Engineer: The target is a bacterial transcriptional activator domain-containing protein from Actinomycetota.

Target sequence: MYSRPPEHGPESAYELFARGTRLLREGHQHQAALLLSRAKLLEPEKASIREALGRALFMSGRVGPARREFAKAVQLDPANDYAHFALALACERTGERGRALGHLRLAVAMRPGVDDYEAALARLAG

Starting minibinder: MTPEEEDALYKRGFLRKLKGYEARIAAAVAAGDHELAFALAKEGSELVSKFWDFMDEREARLRQ

The predicted pose of the binder on its target:
């Protein structure tokens, strides 16, 4: 007697992204990076997945890889002020102050009056 | 011209262009012209990335 195969498929990129971002909010950045890396494999050109993976990597202390993911997120959605800000923080941590300032100035231009952006700009410019 | 003097010229030109994008992006956002803001943000982002890629490559050559 043959049984039917299980009625489940692999998680979609959206499902992995949703679980990954929840893990980030809960402070489980290493687990989040694993799920978000899988989401990236399924949809490598999705800016939101790249940004979230960058956040997970950055919170895990893997700043170089985080910078690369944030840079791709900016390339995919260049009007995303937060992605520019996140990229600037990663560039600052890798000693690339000029690159950090450039992206931070763009973030402020896109959304003036965001306290975190202004504070970072003041820190890097002064 | 010395390498330091060239760096100063490159950075001055870059900052002038970047300030132009900053002003135009802010104006487009304030006007609600989201298509223009996106196009200007794309150009400004490319400017920042390409300029510092150029400066990094130049520094590597000078260290050799």

Analyst: All structures and binding outcomes here are computed predictions, not measurements.

Engineer: Does F38S reduce the binder's affinity for the target?

Analyst: Yes, predicted affinity falls sharply. F38, on the binder's second helix, rests against target P78. Serine only grazes target A79, and binder L18 loses contact with target R105. Losing the ring-to-ring packing probably contributes.

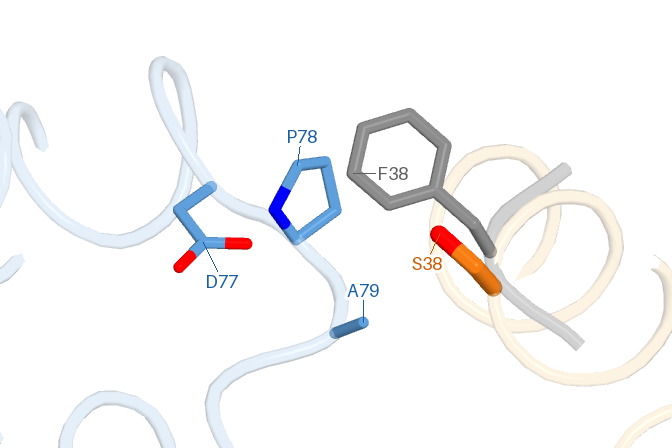
F38S beside target D77, P78 and A79, with the old side chain gray, the new one orange and target residues blue. Throughout, dashed lines are the polar contacts of just the one model drawn; only those that persist from model to model count as bonds in the text.

Engineer: What is your verdict on L18R: a help, a hindrance or neither?

Analyst: A predicted hindrance. L18, on the first helix, lies against target R105 and L106. Arginine meets target G102 instead and brings a positive charge near R105, which likely repels it. Binder F38 also leaves target P78.

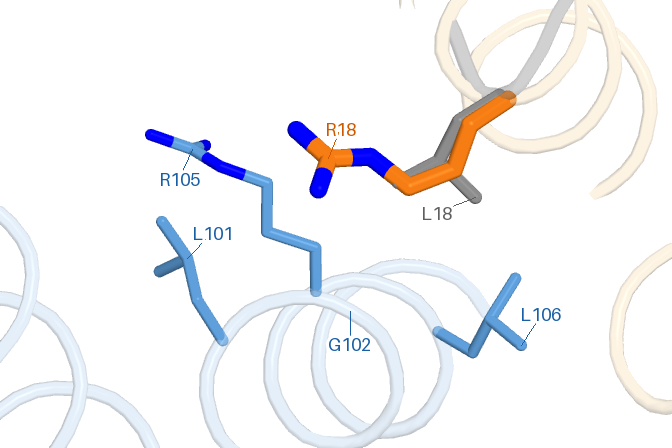
L18R with target L101, G102, R105 and L106.

Engineer: Is binding enhanced by G44V?

Analyst: No, modelled binding is greatly diminished. G44, on the second helix, just brushes target L106. With valine, the binder docks differently, against target L34. The original arrangement apparently lacks room for a branched side chain.

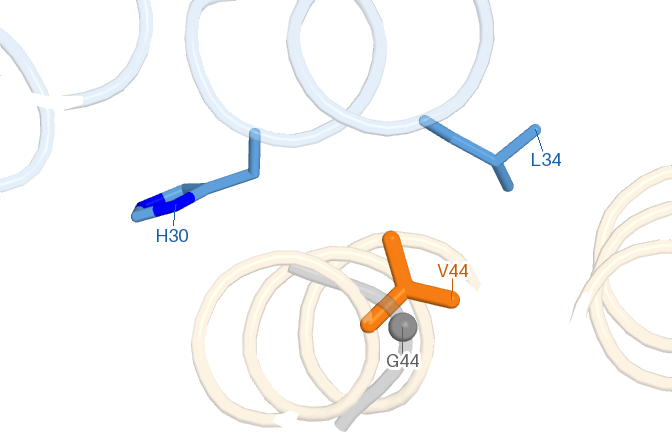
G44V with target H30 and L34, the old binder overlaid on the new pose.

Engineer: I'm deciding whether to order K42A. Does it bind better or worse than the current lead?

Analyst: Neither, it is predicted to be about the same, so the starting design stays. Lysine and alanine both touch target P78, suggesting that this contact needs neither length nor positive charge.

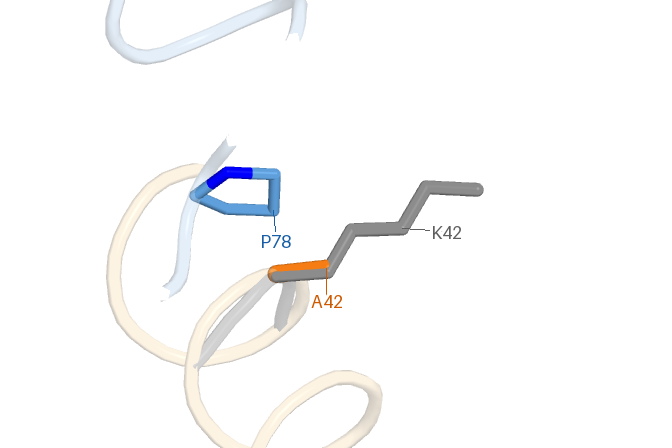
K42A next to target P78.

Engineer: Do L15D and F38S together reduce affinity?

Analyst: No, they raise predicted affinity greatly, and this variant becomes the current lead. L15, on the first helix, hardly reaches target R105, whereas aspartate forms a salt bridge with it. S38 only skims target P78 and A79, and binder A41 moves from A79 to P78. Since F38S alone does badly, the gain likely comes from the new charge pair, though both changes carry forward.

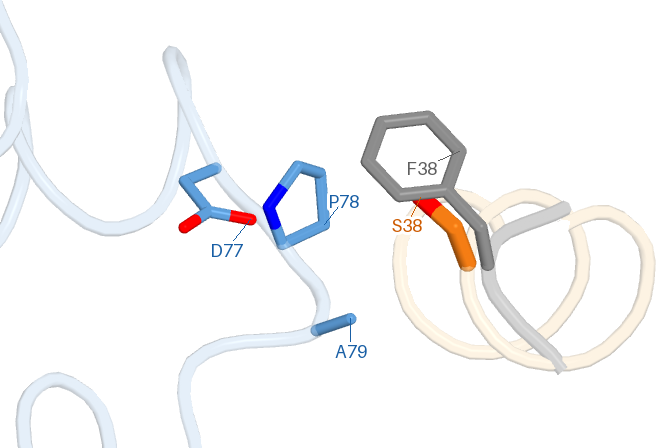
F38S in the paired variant, with target D77, P78 and A79.

Engineer: Is V48Q a help, a hindrance or neither?

Analyst: A hindrance, by prediction. V48, on the second helix, sits against target G102 and H103. Glutamine keeps those contacts and adds hydrogen bonds to their backbone. However, binder W52 loses its hydrogen bond to target G98, and binder D53 its salt bridge with target R99. The new bonds seem to cost the neighbours more than they bring.

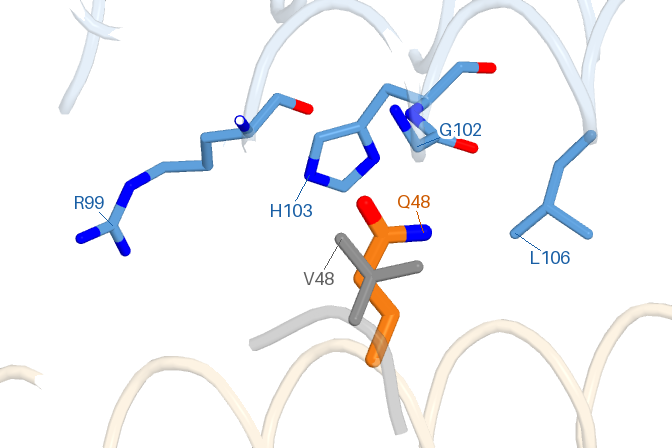
V48Q with target R99, G102, H103 and L106.

Engineer: Is binding enhanced by K19H with G44L?

Analyst: No, it is predicted to be much diminished. Binder K19 and G44 lightly touch target R105 and L106, respectively, and the variant cannot be placed reliably. Crowding at position 44 would fit the G44V result, but neither change is isolated.

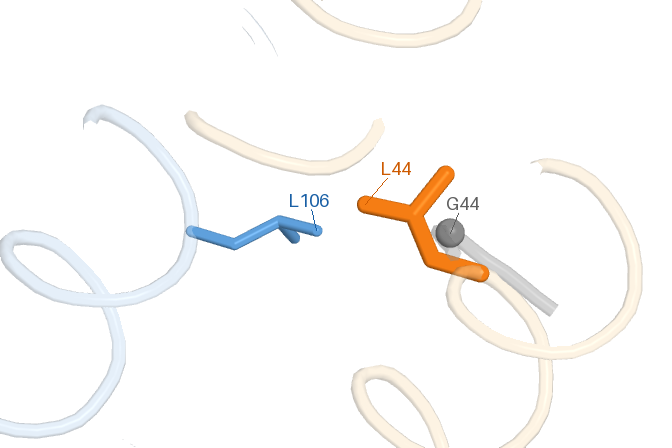
G44L near target L106.

Engineer: Would D56N bind better or worse than the current lead?

Analyst: Better; computed binding improves, and the change is kept. D56, on the second helix, forms a salt bridge with target R99 but also lies near the negative target E96. Asparagine gives up the bridge and hydrogen-bonds to E96. Relief from repulsion plausibly outweighs the loss, especially as binder D53 still pairs with R99.

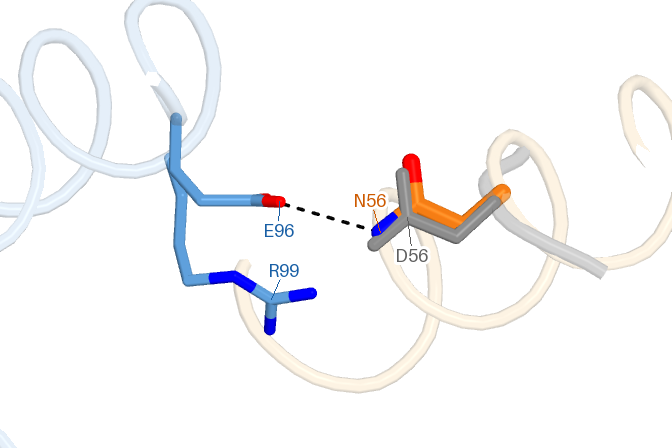
D56N with target E96 and R99.

Engineer: Does combining D15H with W52M reduce affinity?

Analyst: Yes, expected affinity drops steeply. Histidine replaces the salt bridge to target R105 with a hydrogen bond. Methionine still covers target G98 and R99, but lacks the ring NH that tryptophan offers the G98 backbone. Binder V48 also loses target H103. Either change, or both, could be responsible.

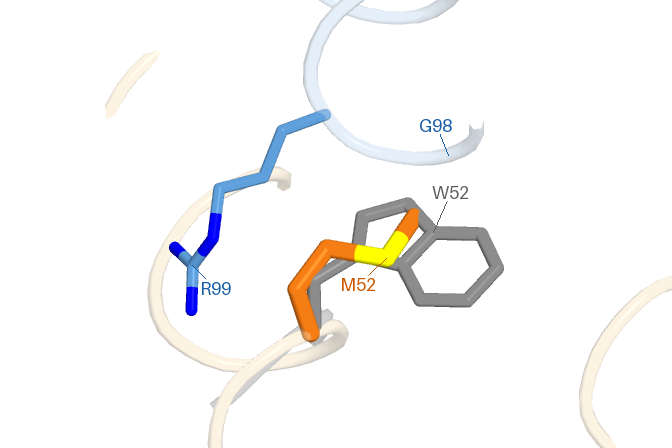
W52M against target G98 and R99.

Engineer: What is your verdict on D7T?

Analyst: Neither help nor hindrance in the prediction, and it is not kept. Neither side chain makes a lasting target contact from this spot early in the first helix, which probably explains the tolerance.

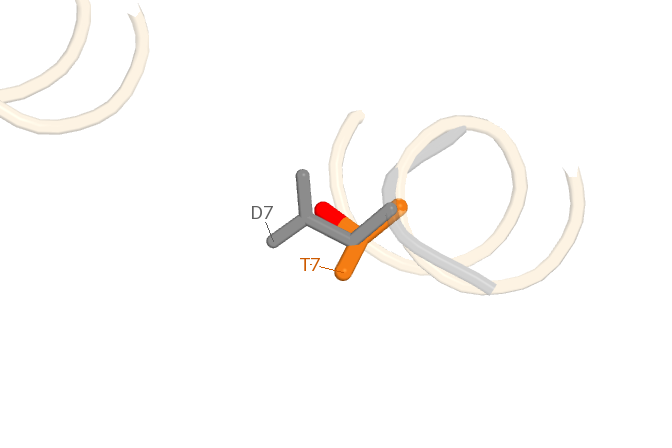
D7T, with no target residue close enough to draw.

Engineer: Is binding enhanced by A41S?

Analyst: No, modelled binding is diminished. A41, on the second helix, nestles against target P78 and M110, while serine contacts target A79 instead. A hydroxyl is probably a poor match for those two nonpolar side chains.

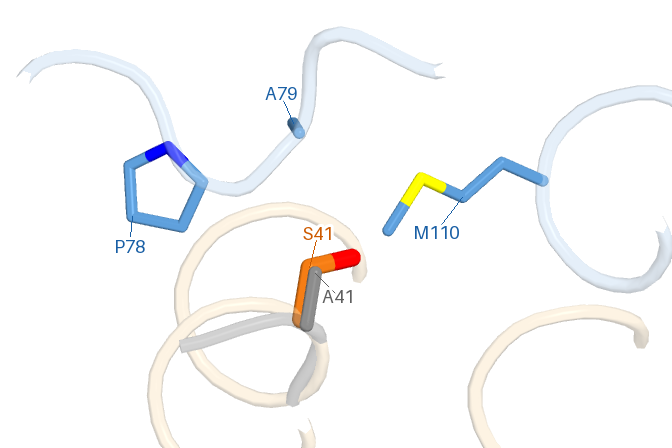
A41S with target P78, A79 and M110.

Engineer: I'm considering I25F with A41M. Better or worse than the current lead?

Analyst: Far worse, as predicted binding goes. Binder I25 meets target A109 and M110, and A41 shares M110. With the larger residues the binder shifts, putting both against target Q31 and the methionine against target L34 too. The original patch may not accommodate so much bulk, though the two effects cannot be separated.

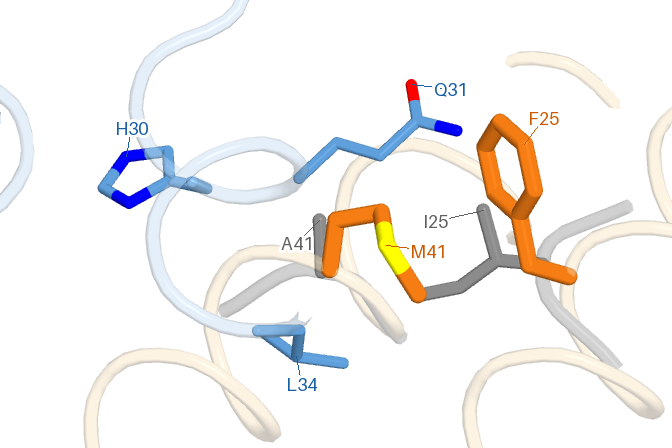
A41M and I25F with target H30, Q31 and L34, the old binder overlaid on the new pose.

Engineer: Does G20P reduce affinity?

Analyst: No, predicted affinity stays about the same, and the current lead stands. Neither residue holds a target contact, although binder L18 loses target L106 and binder A41 loses target M110. Proline also tends to disrupt helices, so the contacts leave this tolerance unexplained.

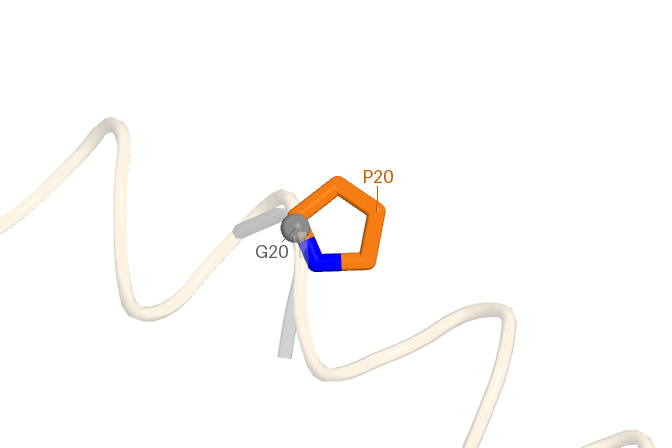
G20P, with no target residue near enough to show.

Engineer: Are E22K and I25T together a help or a hindrance?

Analyst: A large predicted hindrance, with no dependable bound arrangement. Binder E22 lies along target R105 and A109 and forms a salt bridge with R105, while I25 covers target A109 and M110. Lysine reverses the charge, and threonine is smaller and more polar than isoleucine. Either could loosen the first helix's hold.

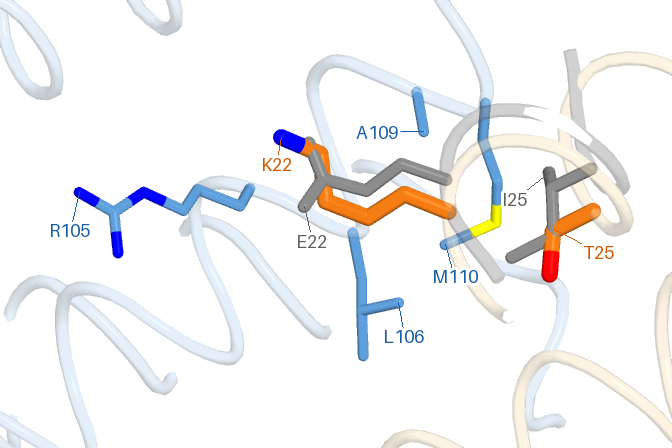
E22K and I25T with target R105, L106, A109 and M110.

Engineer: Is binding enhanced by S49Y?

Analyst: No, computed binding is greatly diminished. S49, on the second helix, only grazes target R99. Tyrosine gains packing against target H103, while binder A41 loses target M110. The ring may disturb how the helix sits, but the contacts hardly explain so large a drop.

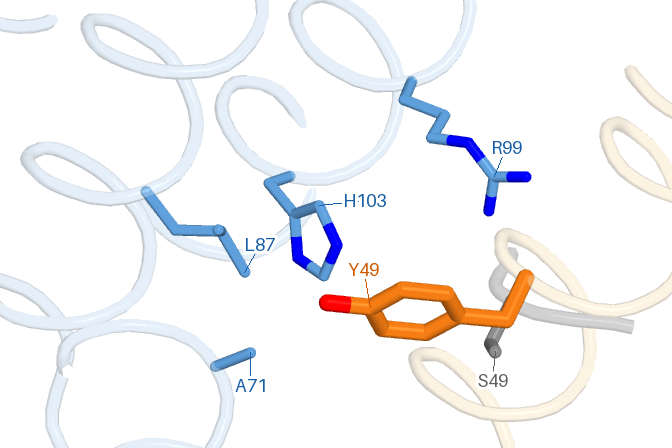
S49Y with target A71, L87, R99 and H103.

Engineer: If I order G44V with V48W, should I expect better or worse binding?

Analyst: Much worse is the prediction, and no trustworthy placement emerges. In the current lead, G44 sits by target L106, and V48 fits against target R99, G102 and H103. Both changes add bulk where the helices seem to approach closely. G44V is already damaging alone in the starting design, so tryptophan's share is unknown.

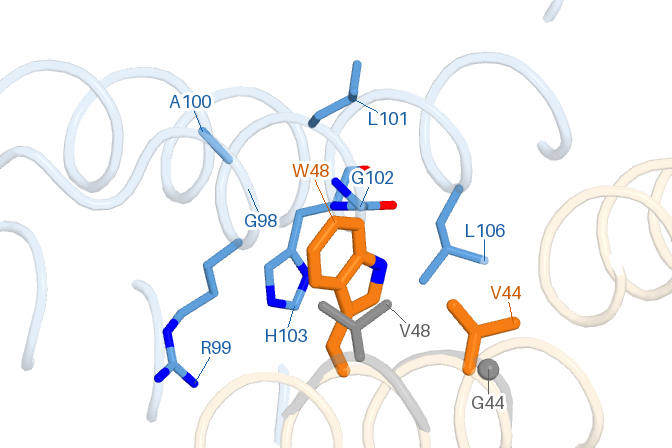
V48W and G44V with target G98 through H103 and L106, the variant overlaid on the earlier design's pose.

Engineer: Do E22L and K42D reduce affinity?

Analyst: Yes, by a wide predicted margin. The binder shifts: position 22 trades its salt bridge with target R105 for packing against target L34 and L35, and position 42 leaves target P78 to pair with target R62. Binder L18 loses target R105 and L106, and binder A41 loses target M110. The new contacts apparently cannot replace the old, whichever change drives the shift.

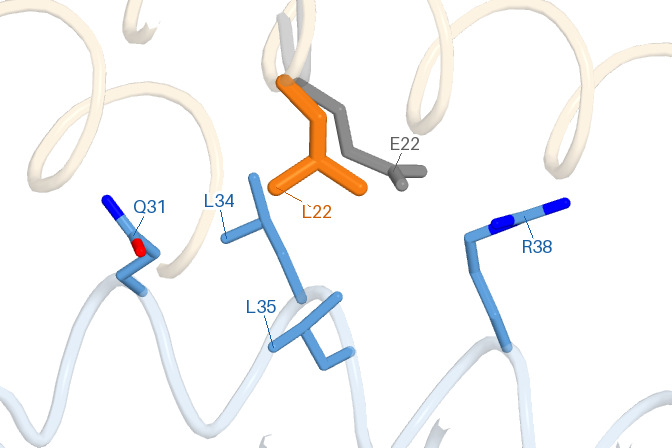
E22L with target Q31, L34, L35 and R38, the old binder overlaid on the new pose.

Engineer: What is your verdict on A26Y with N56R?

Analyst: A hindrance to predicted binding. Binder A26 brushes target A109 and N56 hydrogen-bonds to target E96, but neither replacement keeps a stable contact, even though arginine could in principle pair with glutamate. The binder shifts, its A41 and V48 losing target M110 and H103, respectively. These losses may explain the drop, without singling out either change.

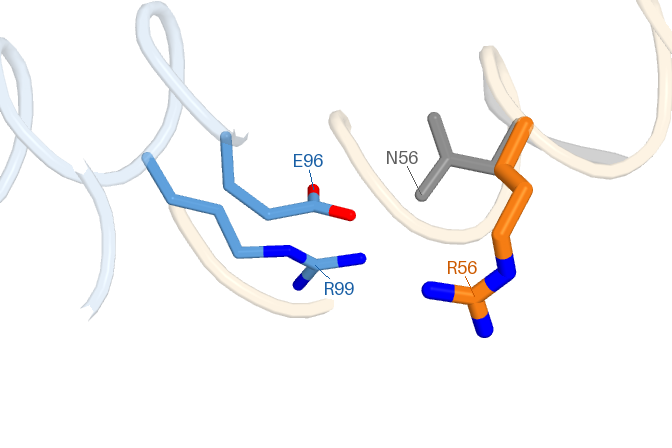
N56R with target E96 and R99.

Engineer: Which design is best overall?

Analyst: The one carrying L15D, F38S and D56N. Its interface is modelled with confidence, and its predicted binding is far better than the starting design's.

Its sequence: MTPEEEDALYKRGFDRKLKGYEARIAAAVAAGDHELASALAKEGSELVSKFWDFMNEREARLRQ

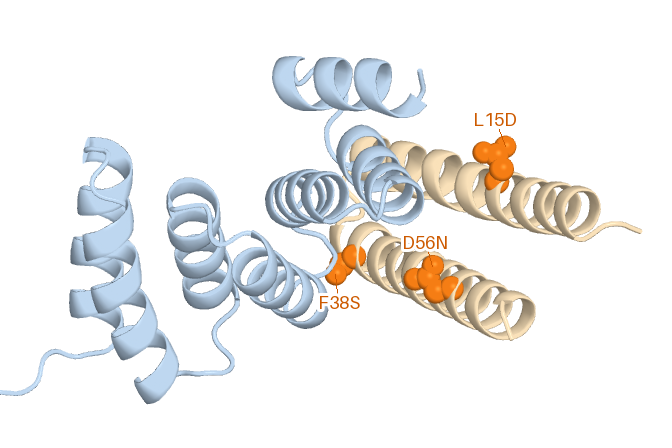
The final complex, with the target pale blue, the binder pale orange and the side chains changed by L15D, F38S and D56N as orange spheres.

Engineer: What does this target want from a binder?

Analyst: The predictions favor acidic residues facing its arginines: binder D15 and E22 at target R105, and binder D53 at target R99. Beside target E96, they prefer neutral, hydrogen-bonding asparagine at binder position 56.

They also favor modestly sized nonpolar side chains: binder L18 on target R105 and L106, I25 on target A109 and M110, A41 on target P78 and M110, and V48 on target R99, G102 and H103. Binder W52 adds both packing and a backbone hydrogen bond at target G98. Binder position 42 tolerates alanine, and S38 is carried along with no evidence that it helps.

On the binder, the predictions argue against positive charge near target R105, polar replacements at 41 and 48, and added bulk at 44 or 49. They also disfavor new contacts that come at the expense of this arrangement.